Antibody substitutions against an HMA domain

The starting design is an antibody Fv lying across the helices and neighbouring strands of an HMA domain-containing protein from Bacteroidota. Structures and binding effects here all come from computer prediction, and none is measured. Numbering is sequential along each chain.

Target: MNTLKFKSNINCTGCLSKVTPVMNDEKAIQQWDVNLEHDDRTLTVETNDLSAEEVQKIVGKVGFKAQLIED

Starting design: VH: EVQLVESGAEVVKPGASVKMSCKASGYTYVTSDSHWIKQTPGQGLEWIGAINFNNGRTSYTQKFKVKATLTSDKSSSTAYMQLSSLTSEDSAVYFCARFVFINQTIKLYWGQGTSVTVSS VL: DIVMTQSPASLTVSLGQRATISCRASKSLSGNLVNDLHWYQQRPGQPPKLLIYLGKYLASGVPARFNGSGSGTDFTLNIHPVEEEDAATYYCQHFSDDPQTFGSGTKLEIK

Here is the predicted structure of the unmutated complex.
Amino acid sequence: MNTLKFKSNINCTGCLSKVTPVMNDEKAIQQWDVNLEHDDRTLTVETNDLSAEEVQKIVGKVGFKAQLIED
Amino acid sequence: EVQLVESGAEVVKPGASVKMSCKASGYTYVTSDSHWIKQTPGQGLEWIGAINFNNGRTSYTQKFKVKATLTSDKSSSTAYMQLSSLTSEDSAVYFCARFVFINQTIKLYWGQGTSVTVSS
Amino acid sequence: DIVMTQSPASLTVSLGQRATISCRASKSLSGNLVNDLHWYQQRPGQPPKLLIYLGKYLASGVPARFNGSGSGTDFTLNIHPVEEEDAATYYCQHFSDDPQTFGSGTKLEIK
């Protein structure tokens, strides 16, 4: 189980309404969340199989961007 | 459970202003957009505008741009709408609404409505 | 401004039958994999309630007899089987850009 964290431009609950179906439809995502109260709008994704680039592509399908936060 | 509680009914004279509030009770995400919708008796719904709690950005339907002013207080999770220069055409029920993200689920909450009556 | 044209204005349906409500936008609401459209139910004396979001997804607690479909400019809300509690006014709303306008509403009556 890998935890990937991203800075995102998902900055409102209306934005979340578009992201929610594509994230929930992705079976390789075990859990995800967006912290709208953090300045980074941190997107957290728990997955066994997805790379950061694949997560970025998923949110890109609905017009949003995510930048991987490196340790 | 989240509830949106709007301020009470207003009876006012033409030319006055009124400021109504919409407060989330219970636990809520203070970063949600707050939307405002007008409904006159026997008529449909008119979108007035919205305000983002995070950055204070507003957007309005053109006919309400002068009529309505949206503000918010993030610390109290309260959105406000002021209506100015009231006429009888402003008599309506005014709803607030917010989308909330909880446990990977989108929920929409509506307030009970604030009735505004403009009478001479 | 995107104009939302909703039809019919009123509809009377027998208990257990199908109700079909149409919503047409003056501009495509289809985006990247989703449609920028919601459906609402408003019972008399109550605030509106979200039924369908993004054109097809059921809101929390909404029974499966409600179905949203369509794309582009043409969208449909189906209710089957219709139950007595479905007597209400139904609205579509787009949110593709601002202002996020509503359709004029469809009053559903059960006979």
């Amino acid at each position: 189980m890998n935890t990937l964290k991203f800075k995102s431009n998902i900055n409102c609950t209306g934005c979340l309404s578009k992201v929610t179906p594509v994230m929930n439809d992705e079976k390789a995502i075990q859990q995800w969340d967006v912290n709208l109260e953090h300045d980074d709008r941190t997107l957290t994704v728990e997955t066994n199989d997805l790379s950061a680039e694949e997560v970025q592509k998923i949110v890109g399908k609905v017009g949003f961007k995510a930048q991987l936060i490196e340790d | 459970e989240v509830q949106l509680v709007e301020s009470g009914a207003e009876v006012v004279k033409p030319g006055a202003s009124v400021k109504m509030s919409c407060k989330a009770s219970g636990y809520t995400y203070v970063t949600s957009d707050s939307h405002w919708i007008k409904q006159t008796p026997g008529q449909g719904l008119e979108w007035i505008g919205a305000i983002n709690f995070n950055n204070g950005r507003t957007s309005y339907t053109q006919k309400f741009k002068v009529k309505a002013t949206l503000t918010s207080d993030k610390s109290s999770s309260t959105a406000y709408m002021q209506l100015s220069s009231l006429t009888s055409e402003d008599s309506a029920v005014y709803f607030c609404a917010r989308f909330v993200f909880i446990n990977q689920t989108i929920k929409l909450y509506w307030g009970q409505g604030t009735s505004v009556t403009v009478s001479s | 401004d995107i104009v939302m044209t909703q039809s019919p204005a009123s509809l009377t349906v027998s208990l257990g039958q199908r109700a079909t409500i149409s919503c047409r936008a003056s501009k495509s609401l289809s985006g990247n994999l989703v449609n920028d459209l919601h459906w609402y139910q408003q019972r008399p004396g109550q605030p509106p309630k979200l039924l369908i979001y993004l054109g097809k997804y059921l809101a929390s607690g909404v029974p499966a007899r409600f179905n949203g479909s369509g794309s582009g400019t043409d969208f449909t809300l189906n209710i089957h089987p219709v139950e007595e509690e479905d007597a209400a006014t139904y609205y579509c709303q787009h949110f593709s850009d601002d202002p996020q306008t509503f359709g004029s509403g469809t009053k559903l009556e059960i006979k």

In CDR-H3, VH Phe101, Gln104 and Ile106 cover target Leu16, Ser17, Thr20 and Trp32. VL meets target Lys18, Pro21, Lys61 and Val62, with a salt bridge from VL Asp36 to Lys18. This design is the first template, the running best on which each trial builds.

Trial 1 changes VH threonine 31 to lysine, asparagine 52 to aspartate and glutamine 104 to methionine, and is predicted to stabilize the complex. Where threonine had no steady contact, VH Lys31 lies against target Leu16 and Leu36, forms a salt bridge with Asp33 and hydrogen-bonds to the Val34 backbone. VH Met104 retains the backbone hydrogen bond to target Asn24 and the packing on Trp32, and adds Gln31. VH Asp52 only grazes the target. The credit cannot be divided, and all three enter the template.

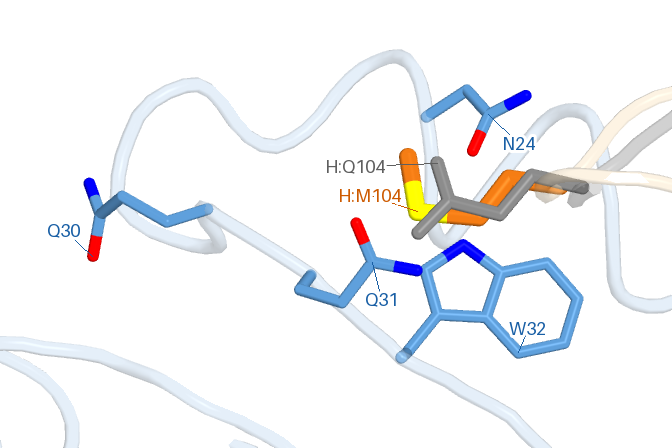
VH glutamine 104 to methionine beside target Asn24, Gln31 and Trp32, with the old side chain gray, the new orange and the target blue. The close-ups each come from a single predicted structure, whose polar contacts are dashed; the text follows the consensus of the predictions, so the two can differ.

Trial 2 changes VH serine 32 to tyrosine, aspartate 52 to proline and arginine 57 to lysine. Predicted stability is about the same, so the template stands. VH Ser32's backbone hydrogen bond to target Thr13 goes, along with faint contacts from the other two positions. VH Asp33 gains a bond to Thr13, which may compensate.

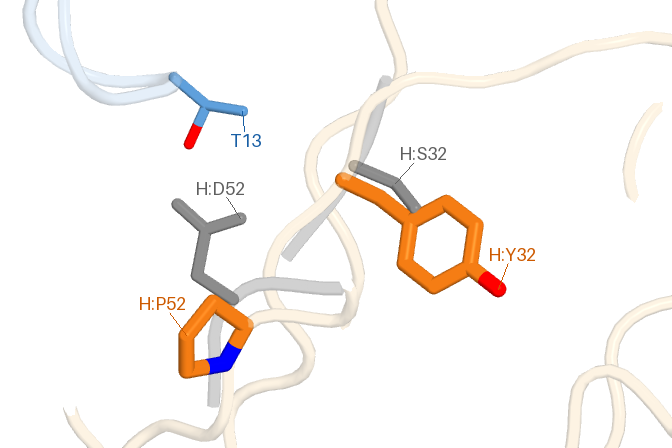
VH aspartate 52 to proline and serine 32 to tyrosine near target Thr13, with the old binder overlaid on the new pose.

In trial 3, VH serine 32 to histidine, aspartate 33 to leucine and phenylalanine 101 to isoleucine are predicted to destabilize the complex greatly. The old residues held target Thr13, Leu16 and Trp32. The variant cannot be placed reliably, so its contacts offer no explanation.

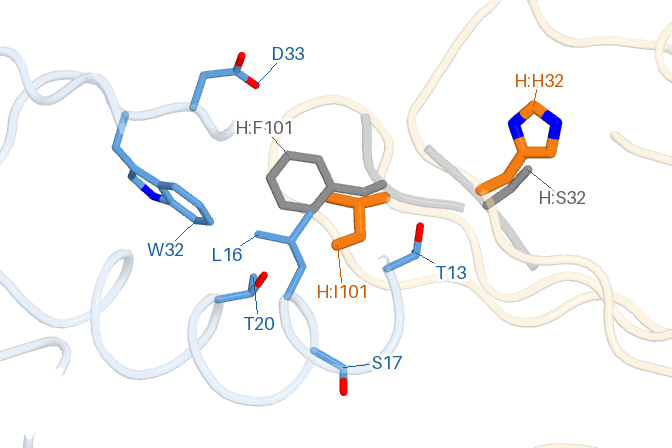
VH phenylalanine 101 to isoleucine and serine 32 to histidine, with target Thr13, Leu16 and Trp32.

Trial 4, VH isoleucine 102 to tyrosine, is predicted to stabilize the complex and is kept. Neither residue steadily touches the target, so contacts do not explain the gain. An effect on the shape of CDR-H3 is possible.

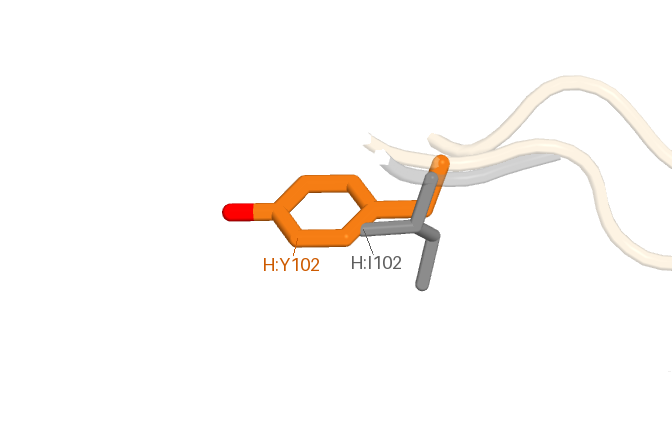
VH isoleucine 102 to tyrosine, with no target residue near enough to draw.

Trial 5 pairs VH asparagine 54 to arginine with VL phenylalanine 95 to lysine, and the prediction is a less stable complex. VH Arg54 still meets target Leu36 and adds Glu37 and a hydrogen bond to the Asn11 backbone, but brings positive charge near Arg41. The salt bridge from VH Lys74 to target Glu37 disappears, as does VL Phe95's packing on target Lys18. Repulsion and lost contacts may both contribute.

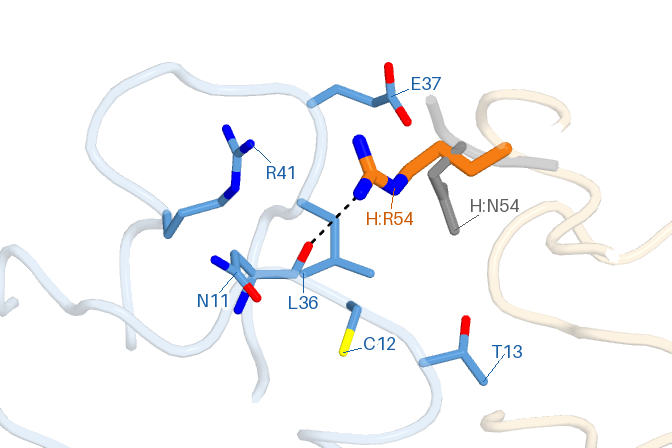
VH asparagine 54 to arginine among target Asn11, Leu36, Glu37 and Arg41.

Trial 6 changes VH phenylalanine 99 to leucine and VL glycine 31 to leucine, which together are predicted to stabilize the complex. VH Leu99 settles against target Thr13, which the ring only brushed, perhaps because a branched chain fits better. VL Leu31 lightly reaches target Lys61 and Val62, where glycine had no steady contact. Both join the template.

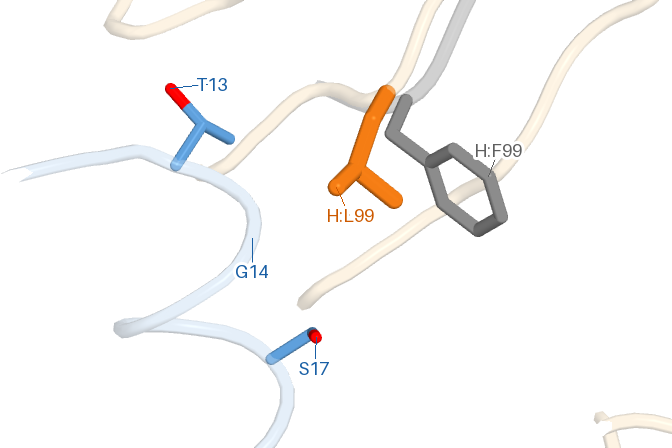
VH phenylalanine 99 to leucine beside target Thr13, Gly14 and Ser17.

In trial 7, VH asparagine 54 to valine leaves predicted stability essentially unchanged and is not kept. Both residues rest against target Leu36, suggesting that this contact does not need the amide.

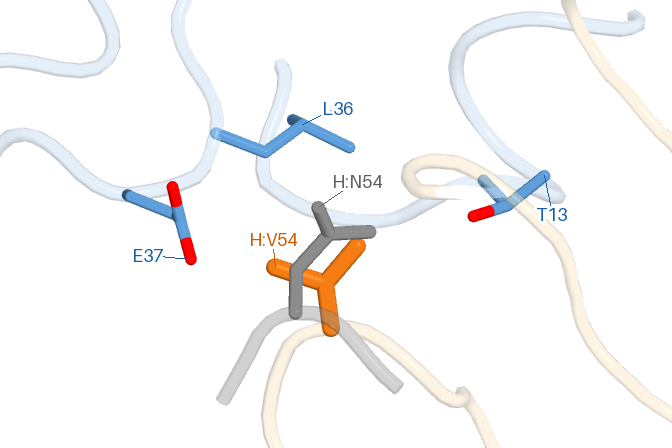
VH asparagine 54 to valine near target Leu36 and Glu37.

Trial 8 combines VH aspartate 33 to tyrosine with VL tyrosine 53 to phenylalanine, and a large destabilization is predicted. The new rings press on target Thr13 and Pro21 respectively, where contact was slight, while VH Lys74 loses target Glu37. More packing need not mean a better fit. A ring may be too bulky beside Thr13, though neither substitution is tested alone.

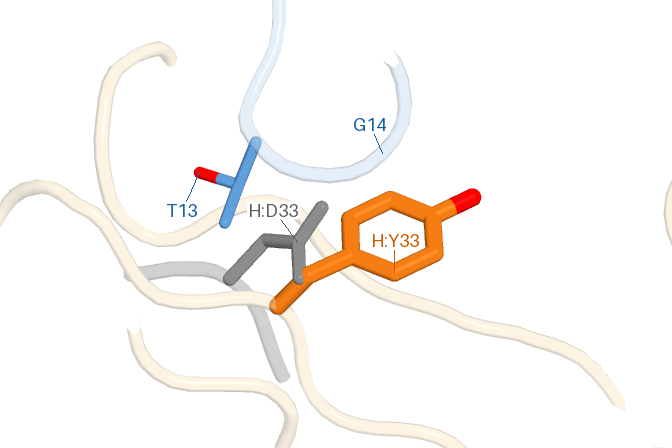
VH aspartate 33 to tyrosine beside target Thr13 and Gly14.

Trial 9 repeats VH asparagine 54 to valine and adds VL asparagine 32 to tyrosine, with no appreciable predicted effect. VH Val54 again meets target Leu36. VL Tyr32 gives up a hydrogen bond to the target Gly60 backbone and spreads from Lys61 onto Val62 and Gly63, apparently an even trade. The template stays.

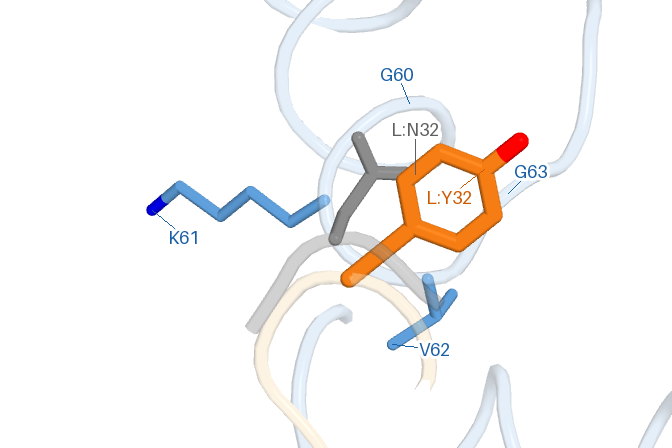
VL asparagine 32 to tyrosine along target Gly60, Lys61, Val62 and Gly63.

Trial 10, VH methionine 104 to asparagine, is predicted to destabilize the complex severely. The shorter, polar residue keeps target Asn24 and Trp32 but loses Gln31. Elsewhere, VH Lys31 loses its bond to target Val34 and VL loses some packing on target Pro21 and Val62, although VH Asp52 gains bonds to target Thr13. Methionine's long nonpolar chain seems to help seat the whole Fv.

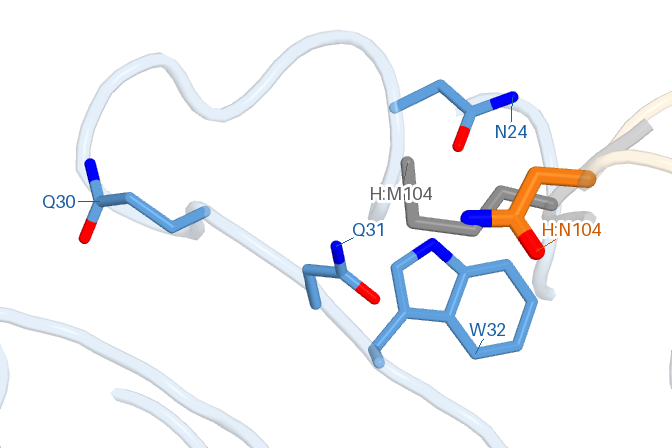
VH methionine 104 to asparagine beside target Asn24, Gln31 and Trp32.

With VH lysine 31 to serine and VL tyrosine 57 to valine, trial 11 is predicted to destabilize the complex. Serine is too short to replace lysine's packing, salt bridge and hydrogen bond, and only skims target Thr13 and Leu36. Valine loses the ring's contact with target Pro21. Either loss could matter.

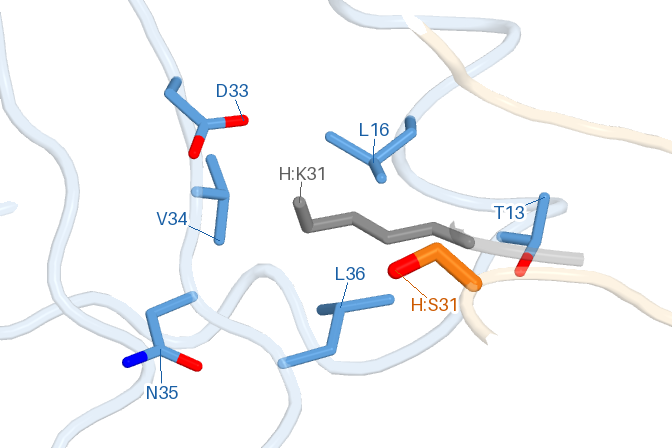
VH lysine 31 to serine near target Leu16, Asp33, Val34 and Leu36.

Trial 12 changes VL asparagine 32 to tyrosine and aspartate 36 to leucine. The pair is predicted to stabilize the complex and enters the template. VL Tyr32 keeps target Lys61 but drops the bond to Gly60. VL Leu36 replaces the salt bridge to target Lys18 with packing, as lysine's hydrocarbon stem allows. VH Asp52 and Asn55 also gain bonds to the target backbone at Thr13 and Asn11. Since the tyrosine looked neutral in trial 9, leucine is the likelier contributor, though it is not isolated.

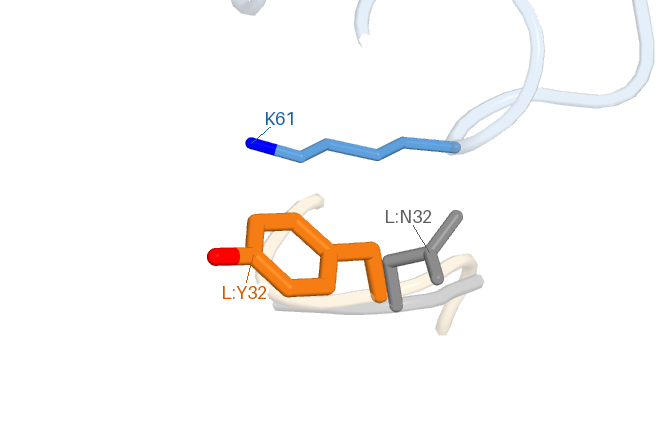
VL asparagine 32 to tyrosine beside target Lys61, with the old binder overlaid on the new pose.

In trial 13, VH methionine 104 to histidine lowers predicted stability. Histidine keeps target Asn24 and Trp32 and adds hydrogen bonds to Gln31 and the Trp32 backbone. However, packing on Gln31 goes, as do the bonds from VH Asn103 to target Gln31 and from VH Lys31 to target Val34. As with asparagine, a polar group seems a poor replacement for methionine.

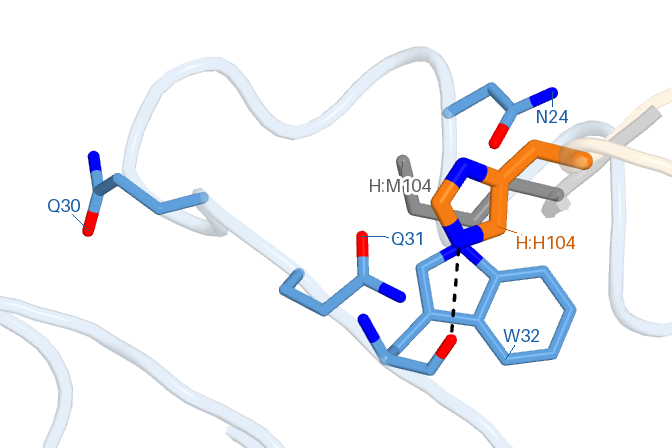
VH methionine 104 to histidine beside target Asn24, Gln31 and Trp32.

Trial 14 makes two conservative substitutions, VH aspartate 33 to glutamate and VL tyrosine 32 to phenylalanine, and is predicted to be neutral. They preserve packing on target Thr13 and Lys61 respectively. Glutamate adds a hydrogen bond to the target Gly14 backbone, while VH Asn103 loses its bond to target Gln31. Neither substitution is kept.

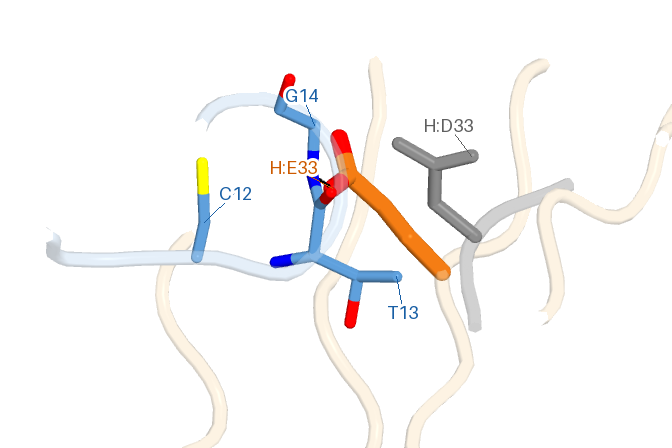
VH aspartate 33 to glutamate beside target Thr13 and Gly14.

Trial 15 changes VH aspartate 33 to leucine and VL valine 34 to serine, and destabilization is predicted. Leucine still meets target Thr13, but VH Leu99 no longer does. Serine trades packing on target Pro21 and Val62 for a hydrogen bond to Asp25, probably a poor exchange on a nonpolar patch, though the leucine may share the cost.

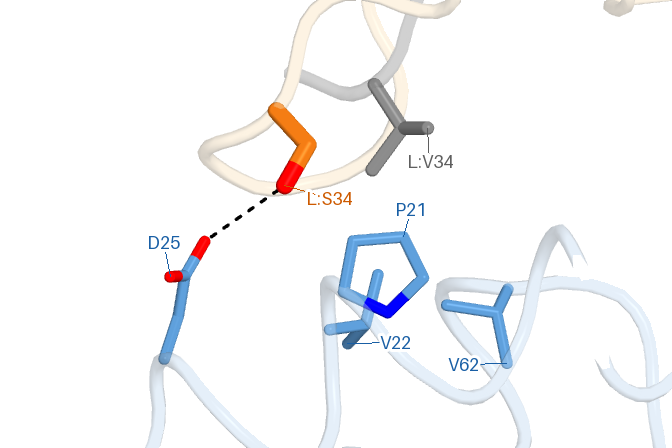
VL valine 34 to serine among target Pro21, Asp25 and Val62.

In trial 16, VH serine 32 to arginine and VL serine 96 to glutamine are predicted to destabilize the complex. Their backbone hydrogen bonds to target Thr13 and Lys18 persist, and the larger side chains add no contact. VH Asn103 loses target Gln31 while other contacts form, so the cause is unclear.

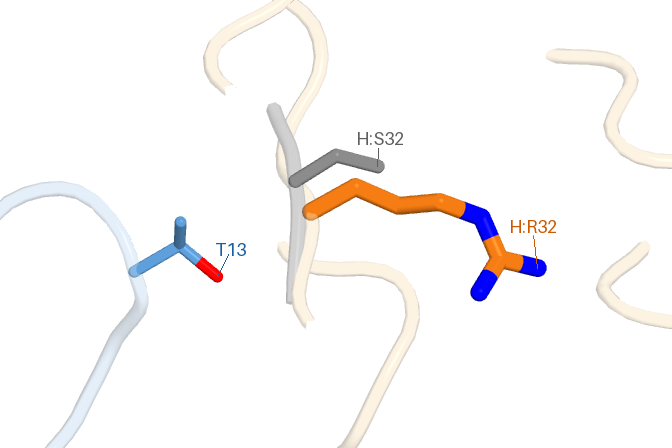
VH serine 32 to arginine beside target Thr13.

The best design is the template from trial 12, carrying VH Lys31, Asp52, Leu99, Tyr102 and Met104 with VL Leu31, Tyr32 and Leu36. Its interface is confidently modelled, and its complex is predicted to be far more stable than the starting one.

Final design: VH: EVQLVESGAEVVKPGASVKMSCKASGYTYVKSDSHWIKQTPGQGLEWIGAIDFNNGRTSYTQKFKVKATLTSDKSSSTAYMQLSSLTSEDSAVYFCARLVFYNMTIKLYWGQGTSVTVSS VL: DIVMTQSPASLTVSLGQRATISCRASKSLSLYLVNLLHWYQQRPGQPPKLLIYLGKYLASGVPARFNGSGSGTDFTLNIHPVEEEDAATYYCQHFSDDPQTFGSGTKLEIK

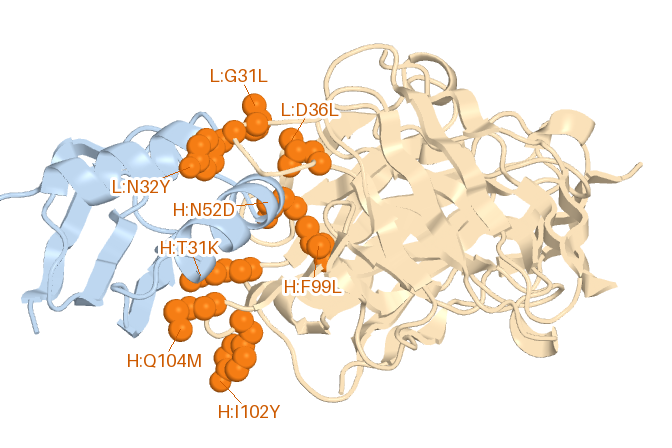
The final complex, with the target pale blue, the binder pale orange and side chains differing from the start as orange spheres.

For this target, the predictions favor nonpolar cover of Leu16, Gln31 and Trp32, supplied by VH Phe101 and Met104. Methionine at VH 104 has the clearest support, since asparagine and histidine each do worse alone. VH 31 appears to suit a long, positive side chain reaching target Asp33. Around target Thr13, the favored set is VH Leu99 and Asp52 with an acidic residue at VH 33. Tyrosine is favored at VH 102 for reasons unseen.

On the helices, the predictions favor hydrophobic VL Leu31, Val34 and Leu36 against target Lys18, Pro21 and Val62, while VL 32 tolerates an amide or a ring beside target Lys61. They count against polar replacements at VH 104 and, less certainly because the substitutions came in groups, against leucine or tyrosine at VH 33, serine at VH 31 or VL 34, and positive charge near target Arg41.